The site on this cytidine deaminase posed a mixed chemical problem. A leucine and two tyrosines offered nonpolar surface across a helix and a neighbouring strand, but they lay among many acidic side chains and a few lysines. A binder had to cover the nonpolar groups while accommodating the charges around them.

Target sequence: MVTDLELKYLIEKAKLARENAFVPRSSHKVGACILTEDGEYFEGCNVESIISGLGTCAERAAIDHAVIHGKYNFKALVSFDAKINFPCGACLQYLLEFYQVSEKEITIISADMEGNIKTNSLFELQPHGYLTENNLDSLKSYKDKM

Starting design, a 70-residue minibinder: NIIRIKIIRREIKALKKIAQKLEDQVTKALDDPDSDWTEAQIEREARKFTRNYNILERNEEELEELLKAL

Here is the predicted structure of the unmutated complex.
């Protein structure tokens, strides 16, 4: 459950991170920030590449930022854009794997430059996502690592 | 179970006071352009708020379960 303070700070970090987006092809800047269950914040922004398979969305960058610091249990993710927009299906599927680690649903928040905020559960946005039975014990072993 | 309920109610009351104080301090630091708090200080205190709030939520869930068992 995301508190008003956590939401306020998540949006602030995502908004600041958005300004560093590397978007020479589209000029479409997105920022993101993920909150861990233990209260740490990891921001990201989109990074474009001429090779589409190498580009990274803001949400994935934020998740990977947290993982590089050994964090695997997520409470909420904010995406910040010029207008309300939702994480792509790939990023939502990526988060479902971390849901299988923590066994706690992740709150997905979309915020924009006009101050609009929309909050959804991960399952509301990805109701038919893939949940693996393969390597499930291995995934769950990360729950205790924070 | 009745003794545990009494203890948990006292803990919830104390945790709510701590949560309110931390929220007020961090919100003021975020909103005040003259604040001398660094980003590191803000994030550290915001983390304390989250950790305290997680304990509060667990205690509220345990209280609900204990009350159902009466």
């Amino acid at each position: 459950m995301v508190t008003d303070l956590e939401l306020k700070y998540l949006i602030e970090k995502a908004k600041l991170a958005r300004e560093n987006a590397f978007v020479p092809r589209s000029s479409h800047k997105v920022g993101a920030c993920i909150l861990t269950e233990d209260g740490e914040y990891f921001e990201g922004c989109n990074v474009e590449s001429i090779i589409s398979g190498l580009g990274t969305c803001a949400e994935r960058a934020a998740i990977d930022h947290a993982v590089i610091h050994g964090k695997y249990n997520f409470k909420a993710l904010v995406s910040f854009d010029a207008k309300i927009n939702f994480p792509c299906g790939a990023c939502l599927q990526y988060l479902l794997e971390f849901y299988q680690v923590s066994e706690k649903e992740i709150t997905i928040i979309s915020a924009d430059m006009e101050g609009n905020i929309k909050t959804n559960s991960l399952f509301e946005l990805q109701p038919h996502g893939y949940l693996t039975e393969n390597n499930l014990d291995s995934l769950k072993s990360y729950k205790d690592k924070m | 179970n009745i003794i545990r309920i009494k203890i948990i109610r006292r803990e919830i009351k104390a945790l709510k006071k701590i949560a309110q104080k931390l929220e007020d301090q961090v919100t003021k630091a975020l909103d005040d352009p003259d604040s001398d708090w660094t980003e590191a200080q803000i994030e550290r205190e915001a983390r304390k708020f989250t950790r305290n709030y997680n304990i509060l939520e667990r205690n509220e869930e345990e209280l609900e379960e204990l009350l159902k068992a009466l």

The binder met the target through two helices. A script chose the edits, and each step was compared with the incumbent, the best design up to that point. All structures and effects described here are model predictions, and none was tested in the laboratory.

## Step 1: positions 23, 30, 47 and 54

This step combined Glu23Phe, Leu30Ala, Arg47Asn and Asn54Tyr. Binder Glu23 had grazed target Asp4 and Leu5, while Leu30 had rested on target Lys8 and Tyr9. Arg47 had formed salt bridges with target Asp38 and Glu40, and Asn54 had hydrogen-bonded to the backbone of target Glu37.

The predicted effect was strongly negative, and no reliable binding pose emerged. Losing nonpolar cover and a positive charge beside an acidic loop could both have mattered, but the four edits could not be separated.

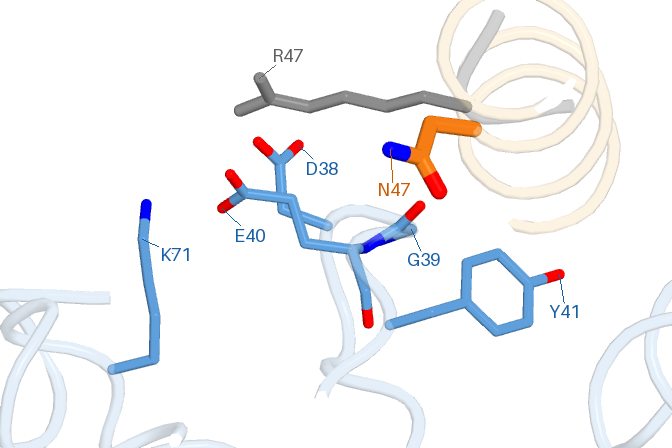
Arg47Asn is overlaid on the incumbent's pose near target Asp38, Gly39 and Glu40, with the old side chain gray, the new one orange and the target's residues blue. Only one of the repeated predictions is pictured each time, with dashes for its possible hydrogen bonds; the description keeps to bonds found in a majority of the models.

## Step 2: positions 23, 31, 50 and 51

The edits were Glu23Ser, Asp31Ile, Thr50Ile and Arg51Val. Beyond the marginal contacts of Glu23, binder Asp31 had paired with target Lys8, Thr50 had hydrogen-bonded to target Glu6, and Arg51 had paired with target Asp38.

The variant scored far below the incumbent in silico and could not be placed on the target with confidence. Three polar partners of charged target residues had become hydrocarbon side chains, which may have been too much to lose together.

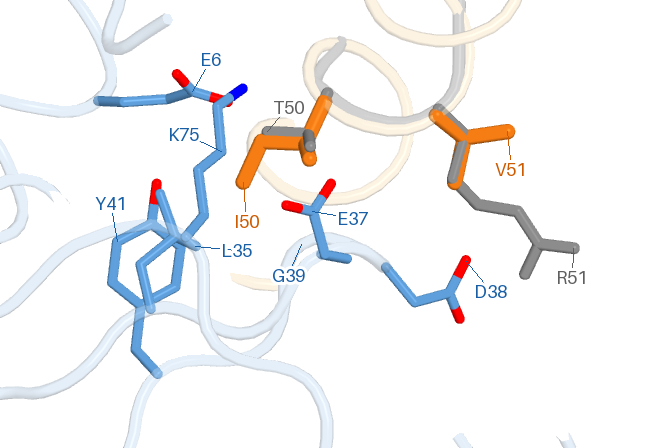
Thr50Ile and Arg51Val are overlaid on the incumbent's pose beside target Glu6, Asp38 and Gly39.

## Step 3: positions 26, 43, 47 and 57

Val26Glu, Glu43Lys, Arg47Ile and Glu57Lys were made together. Binder Val26 had lain against target Leu5. Binder Glu43 had touched target Tyr9 and Tyr41 and paired with target Lys13. Arg47 had engaged the target's Asp38 to Glu40 stretch, and Glu57 had only brushed target Met1.

Predicted affinity was much lower, again without a trustworthy pose. A carboxylate against leucine and the removal of the Arg47 salt bridges were plausible costs, though neither was isolated.

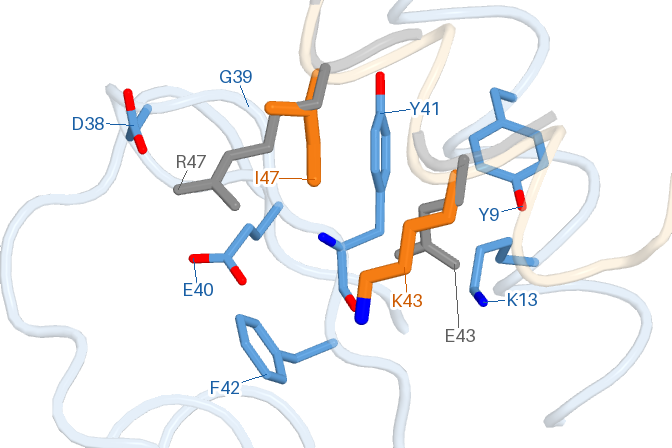
Arg47Ile and Glu43Lys are overlaid on the incumbent's pose near target Tyr9, Lys13, Asp38, Glu40 and Tyr41.

## Step 4: positions 26 and 43

Val26Leu enlarged the binder side chain touching target Leu5. Glu43Asp shortened the one that had paired with target Lys13, lain against Tyr9 and Tyr41, and hydrogen-bonded to the Tyr41 backbone.

The pair outperformed the starting design in silico and became the incumbent. Leu26 still touched target Leu5, while Asp43 kept the salt bridge, gave up Tyr41 and hydrogen-bonded to Tyr9. Binder Ala46 and Phe49 gained contacts with target Tyr9 and Glu6, respectively. The second helix may have seated more closely, but either edit could have been responsible.

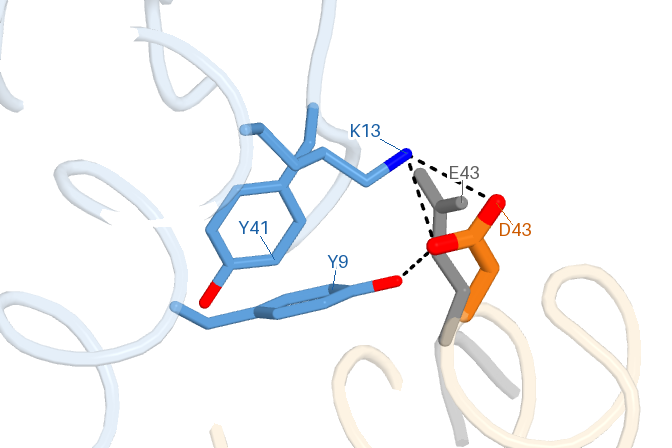
Glu43Asp is shown with target Tyr9, Lys13 and Tyr41.

## Step 5: position 50

Thr50Ser removed one methyl group from a binder residue that had hydrogen-bonded to target Glu6 and sat against target Gly39.

The predicted effect was sharply negative. Ser50 kept both contacts and added a hydrogen bond to target Tyr41, but binder Arg47 lost its salt bridge, backbone hydrogen bond and packing with target Asp38. The branched threonine may have set the helix's position against this loop, and an extra hydrogen bond did not compensate.

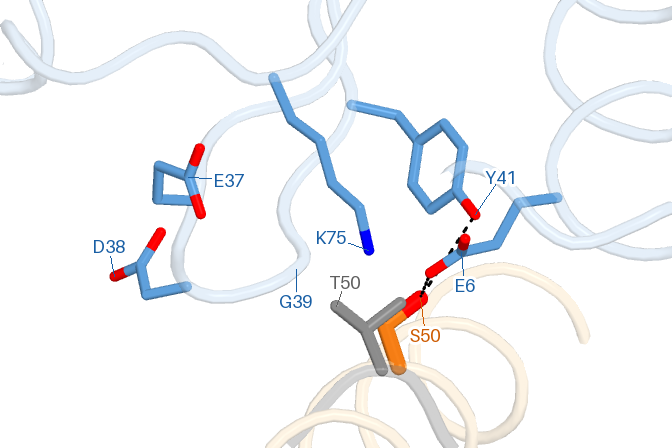
Thr50Ser is shown with target Glu6, Asp38, Gly39 and Tyr41.

## Step 6: position 53

Tyr53Phe removed the hydroxyl from a binder ring that had rested on target Thr3.

Predicted affinity was essentially unchanged, and the incumbent was retained. Phe53 made the same contact, suggesting that the hydroxyl contributed little.

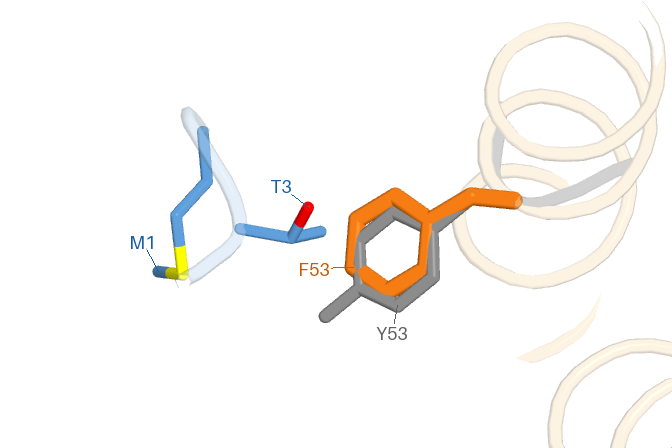
Tyr53Phe is shown with target Met1 and Thr3.

## Step 7: positions 49 and 57

Phe49Leu was paired with Glu57Met. Binder Phe49 had covered target Thr3, Leu5 and Glu6, whereas Glu57 had scarcely reached target Met1.

This variant badly underperformed the incumbent in silico. Leu49 only skimmed target Leu5, and Met57 made no persistent contact. Loss of the broad aromatic face was the likelier cause, since Glu57 had had little contact to lose.

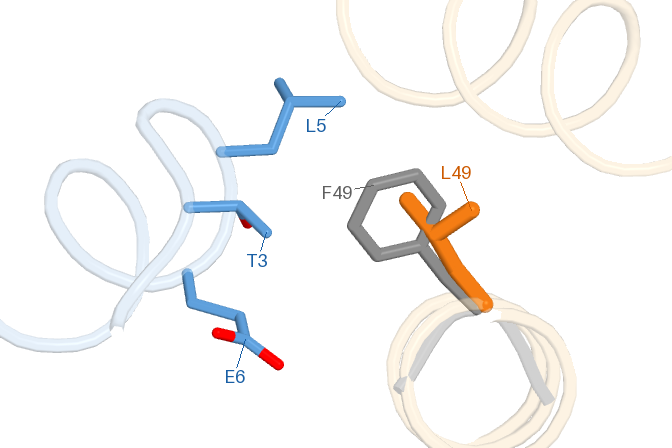
Phe49Leu is shown with target Thr3, Leu5 and Glu6.

## Step 8: position 46

Ala46Met lengthened a small binder side chain that had touched only target Tyr9.

Predicted affinity was higher, and the edit was carried forward. Met46 reached target Leu5, Glu6, Tyr9 and Tyr41, spanning the target's helix and adjacent strand. Its flexible, nonpolar chain probably filled space that alanine had left open.

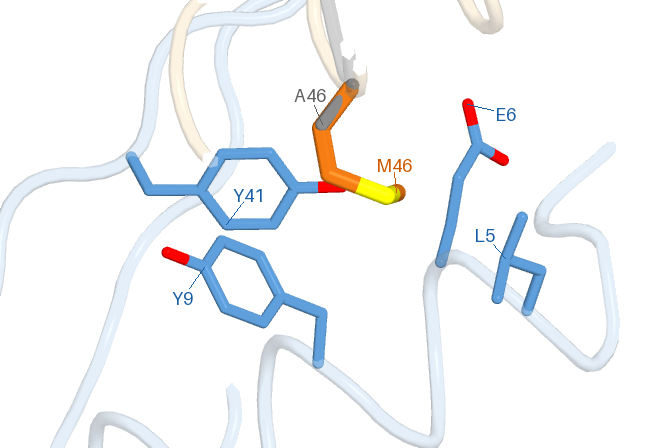
Ala46Met is shown with target Leu5, Glu6, Tyr9 and Tyr41.

## Step 9: positions 23 and 57

The edits were Glu23Asp and Glu57Leu. In the incumbent, binder Glu23 lay against target Leu5, and Glu57 made slight contact with target Met1.

The variant scored level with the incumbent in silico and was not adopted. Asp23 still touched target Leu5, and Leu57 found no steady partner. At target Asp38, binder Arg51 gained packing while Arg47 lost its backbone hydrogen bond. Tolerance of a nonpolar residue at 57 supported the inference that Phe49Leu had caused the loss in step 7.

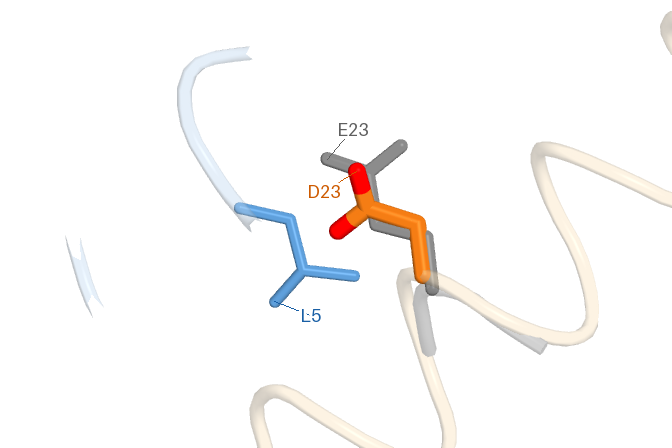
Glu23Asp is shown with target Leu5.

## Step 10: positions 39, 46, 49 and 57

This step joined Glu39Gln, Met46Gln, Phe49His and Glu57Val. Binder Glu39 had paired with target Lys13, and Glu57 had been near target Met1. Met46 and Phe49 had together covered target Thr3, Leu5, Glu6, Tyr9 and Tyr41.

The predicted effect was large and negative, with no dependable pose. Glutamine and histidine roughly preserved size but brought polar groups onto the nonpolar patch, where shedding their water would probably be costly. Neutralising Glu39 may also have contributed.

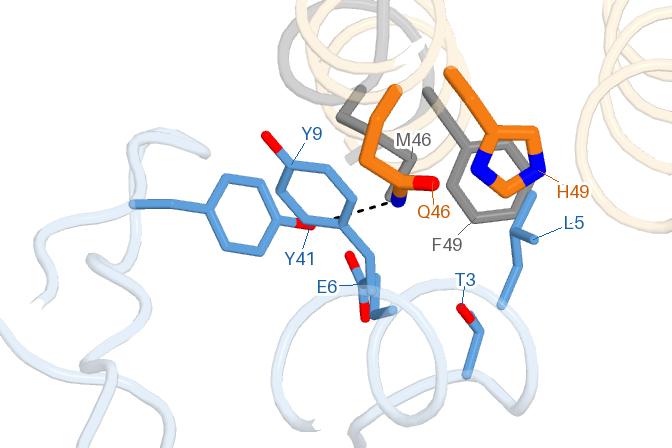
Met46Gln and Phe49His are shown with target Thr3, Leu5, Glu6, Tyr9 and Tyr41.

## Step 11: positions 26, 42, 43 and 51

Leu26Ile, Ile42Phe, Asp43Arg and Arg51Leu were introduced together. Binder Leu26 had touched target Leu5, and Ile42 had touched target Tyr9. Asp43 had hydrogen-bonded to Tyr9 and paired with target Lys13, while Arg51 had paired with target Asp38.

The variant scored above the incumbent in silico and replaced it. Ile26 and Phe42 kept their predecessors' partners, and Leu51 lay against target Asp38. Binder Arg43 formed a salt bridge with target Glu43 and a hydrogen bond to the Tyr41 backbone, despite approaching the like-charged Lys13. Binder Glu39 gained a hydrogen bond to target Tyr9. Arg47 lost some packing but no longer sat near target Lys71.

Arginine's reach to the target strand and a larger ring against Tyr9 were plausible benefits, but no edit could be credited alone.

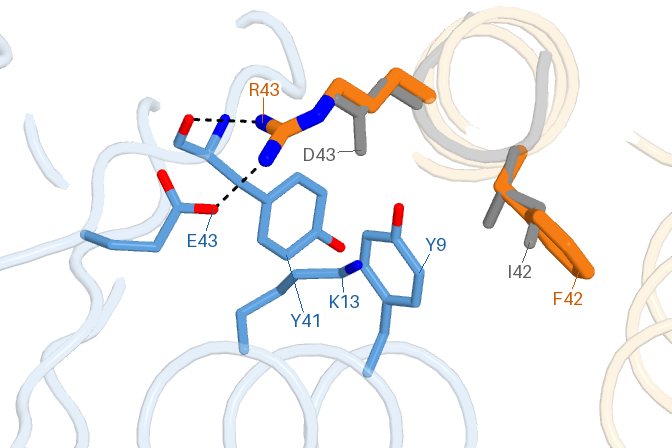
Asp43Arg and Ile42Phe are shown with target Tyr9, Lys13, Tyr41 and Glu43.

## Step 12: positions 26, 46, 49 and 57

The edits were Ile26Val, Met46His, Phe49Leu and Glu57Ser. Binder Ile26, Met46 and Phe49 had all touched target Leu5, with Met46 also reaching both tyrosines. In this incumbent, Glu57 hydrogen-bonded to the backbone of target Met1.

Predicted affinity fell steeply, and the binder's placement was uncertain. All three of these nonpolar residues had become smaller or more polar, which probably weakened the cover over target Leu5, although their separate effects were unresolved.

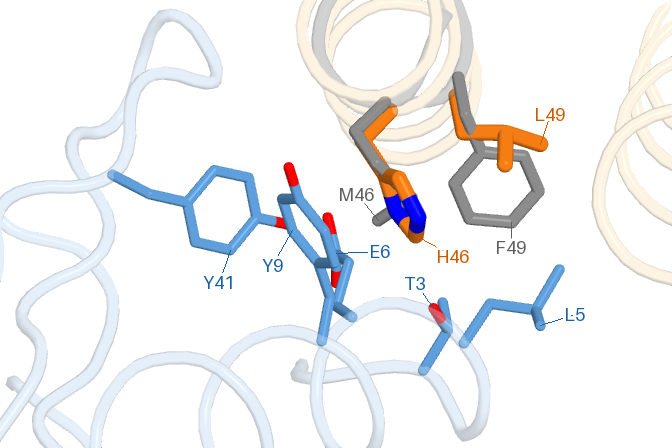
Met46His and Phe49Leu are shown with target Thr3, Leu5, Glu6, Tyr9 and Tyr41.

## Step 13: position 49

Phe49Tyr added a hydroxyl to the binder ring lying across target Thr3, Leu5 and Glu6.

The predicted effect was neutral, so phenylalanine stayed. Tyr49 preserved the packing and added a hydrogen bond to target Thr3, which perhaps only replaced bonds to water. Alongside the leucine and histidine variants, this suggested that a six-membered aromatic ring was the useful feature.

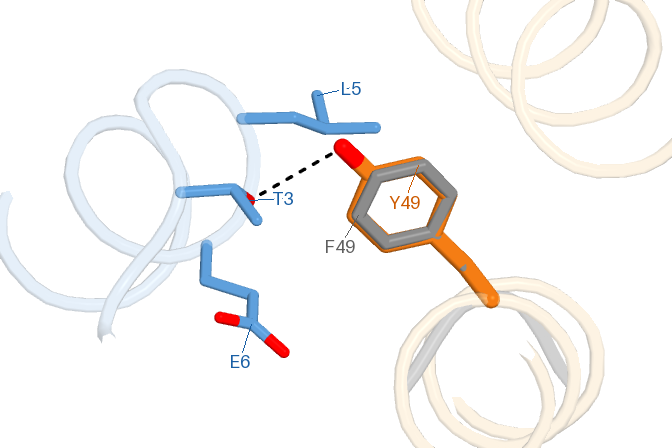
Phe49Tyr is shown with target Thr3, Leu5 and Glu6.

## Step 14: positions 23, 30, 47 and 50

Glu23Ile, Leu30Glu, Arg47Thr and Thr50Asn formed this step. Binder Glu23 had touched target Leu5, and Leu30 had covered target Lys8 and Tyr9. Arg47 had bonded to target Asp38, and Thr50 to target Glu6, with both resting on Gly39.

In silico, the variant underperformed by a wide margin and yielded no convincing pose. Placing a charge beside target Tyr9 and disturbing both residues over Gly39 were likely costs. Every replacement of Arg47 had accompanied a large loss, but always alongside other edits.

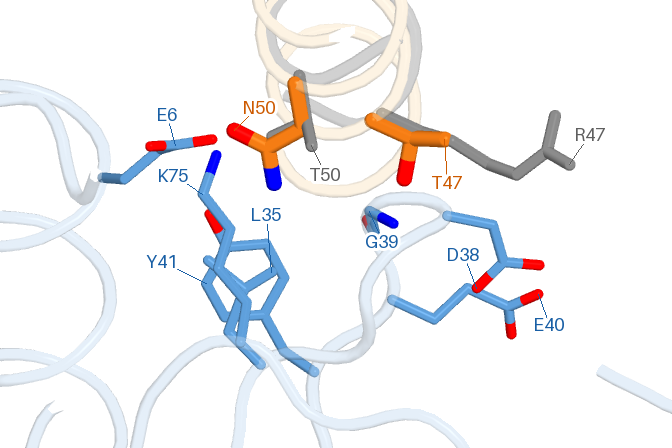
Thr50Asn and Arg47Thr are overlaid on the incumbent's pose near target Glu6, Asp38, Gly39 and Tyr41.

## Step 15: position 46

Met46Ala restored the starting residue in place of the binder side chain that had spanned target Leu5, Glu6, Tyr9 and Tyr41.

Predicted affinity was far lower. Ala46 reached only Tyr9, and added packing between binder Thr50 and target Glu6 did not make up the difference. This single edit showed that the modelled interface still depended on methionine after the changes of step 11, probably because it filled the central space.

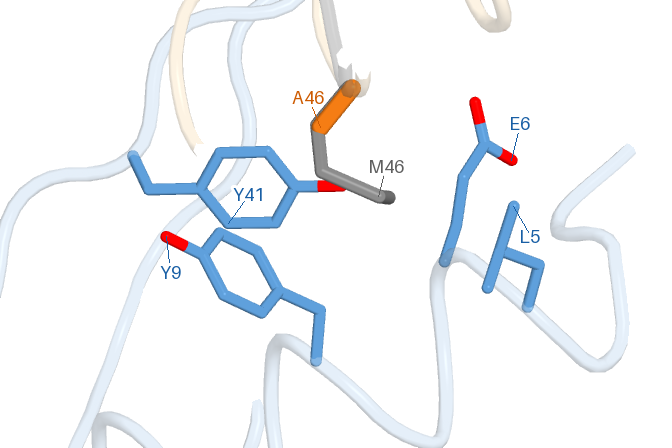
Met46Ala is shown with target Leu5, Glu6, Tyr9 and Tyr41.

## Step 16: positions 43 and 46

Arg43Asp was combined with Met46Phe. Binder Arg43 had bonded to target Glu43 and the Tyr41 backbone, and Met46 had touched target Leu5, Glu6, Tyr9 and Tyr41.

The pair scored below the incumbent in silico. Asp43 returned to target Tyr9 and Lys13, while Phe46 kept the nonpolar partners but missed Glu6. Binder Leu30 lost its packing on target Tyr9, Glu39 lost its hydrogen bond to that residue, and Arg47 again approached target Lys71. A rigid ring may have fitted less well than methionine, but loss of the arginine contacts was an equally possible explanation.

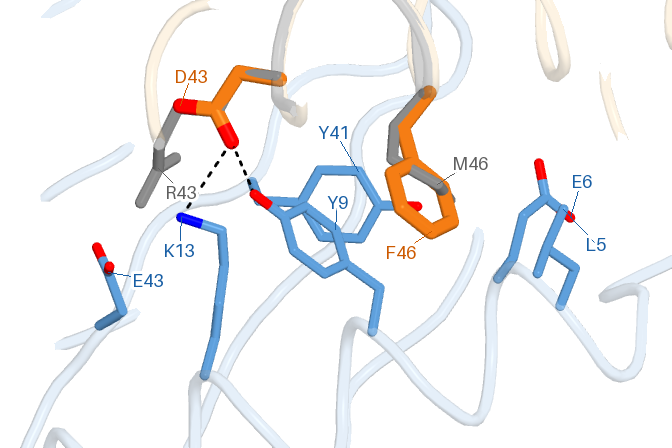
Met46Phe and Arg43Asp are shown with target Leu5, Glu6, Tyr9, Lys13, Tyr41 and Glu43.

## The resulting design and the target's preferences

The best design was the incumbent from step 11, which differed from the start by Val26Ile, Ile42Phe, Glu43Arg, Ala46Met and Arg51Leu. It far outperformed the start in silico, and its interface was predicted with confidence.

Final sequence: NIIRIKIIRREIKALKKIAQKLEDQITKALDDPDSDWTEAQFRREMRKFTLNYNILERNEEELEELLKAL

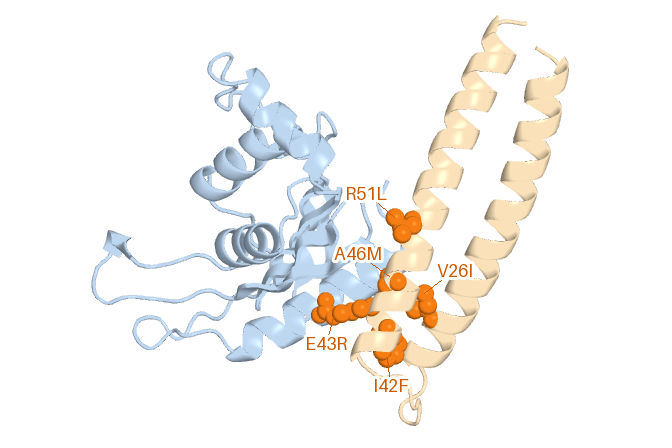
The whole final complex is shown with the target pale blue, the binder pale orange and the side chains that differ from the start as orange spheres.

The predictions favored broad nonpolar cover over target Leu5, Tyr9 and Tyr41. The clearest preferences were a long, flexible methionine at binder position 46 and threonine at 50, facing target Glu6 and Gly39. Position 49 appeared to need phenylalanine or tyrosine. Nonpolar residues at 26, 30 and 42 completed the cover, though their evidence came from combined edits.

Around this centre, the favored design matched the target's charges, with binder Asp31 at target Lys8, Glu39 at Lys13, Arg47 at Asp38 and Arg43 at target Glu43. None of these pairs was tested alone. Position 43 also worked with aspartate in earlier incumbents, and position 51 did not need a charge. Positions 23, 53 and 57 tolerated some substitution.

The predictions argued against shrinking residues 46, 49 or 50 and, less directly, against putting polar groups on the nonpolar patch or removing Arg47. Extra hydrogen bonds at 49 and 50 brought no predicted gain, whereas filling the space at 46 did.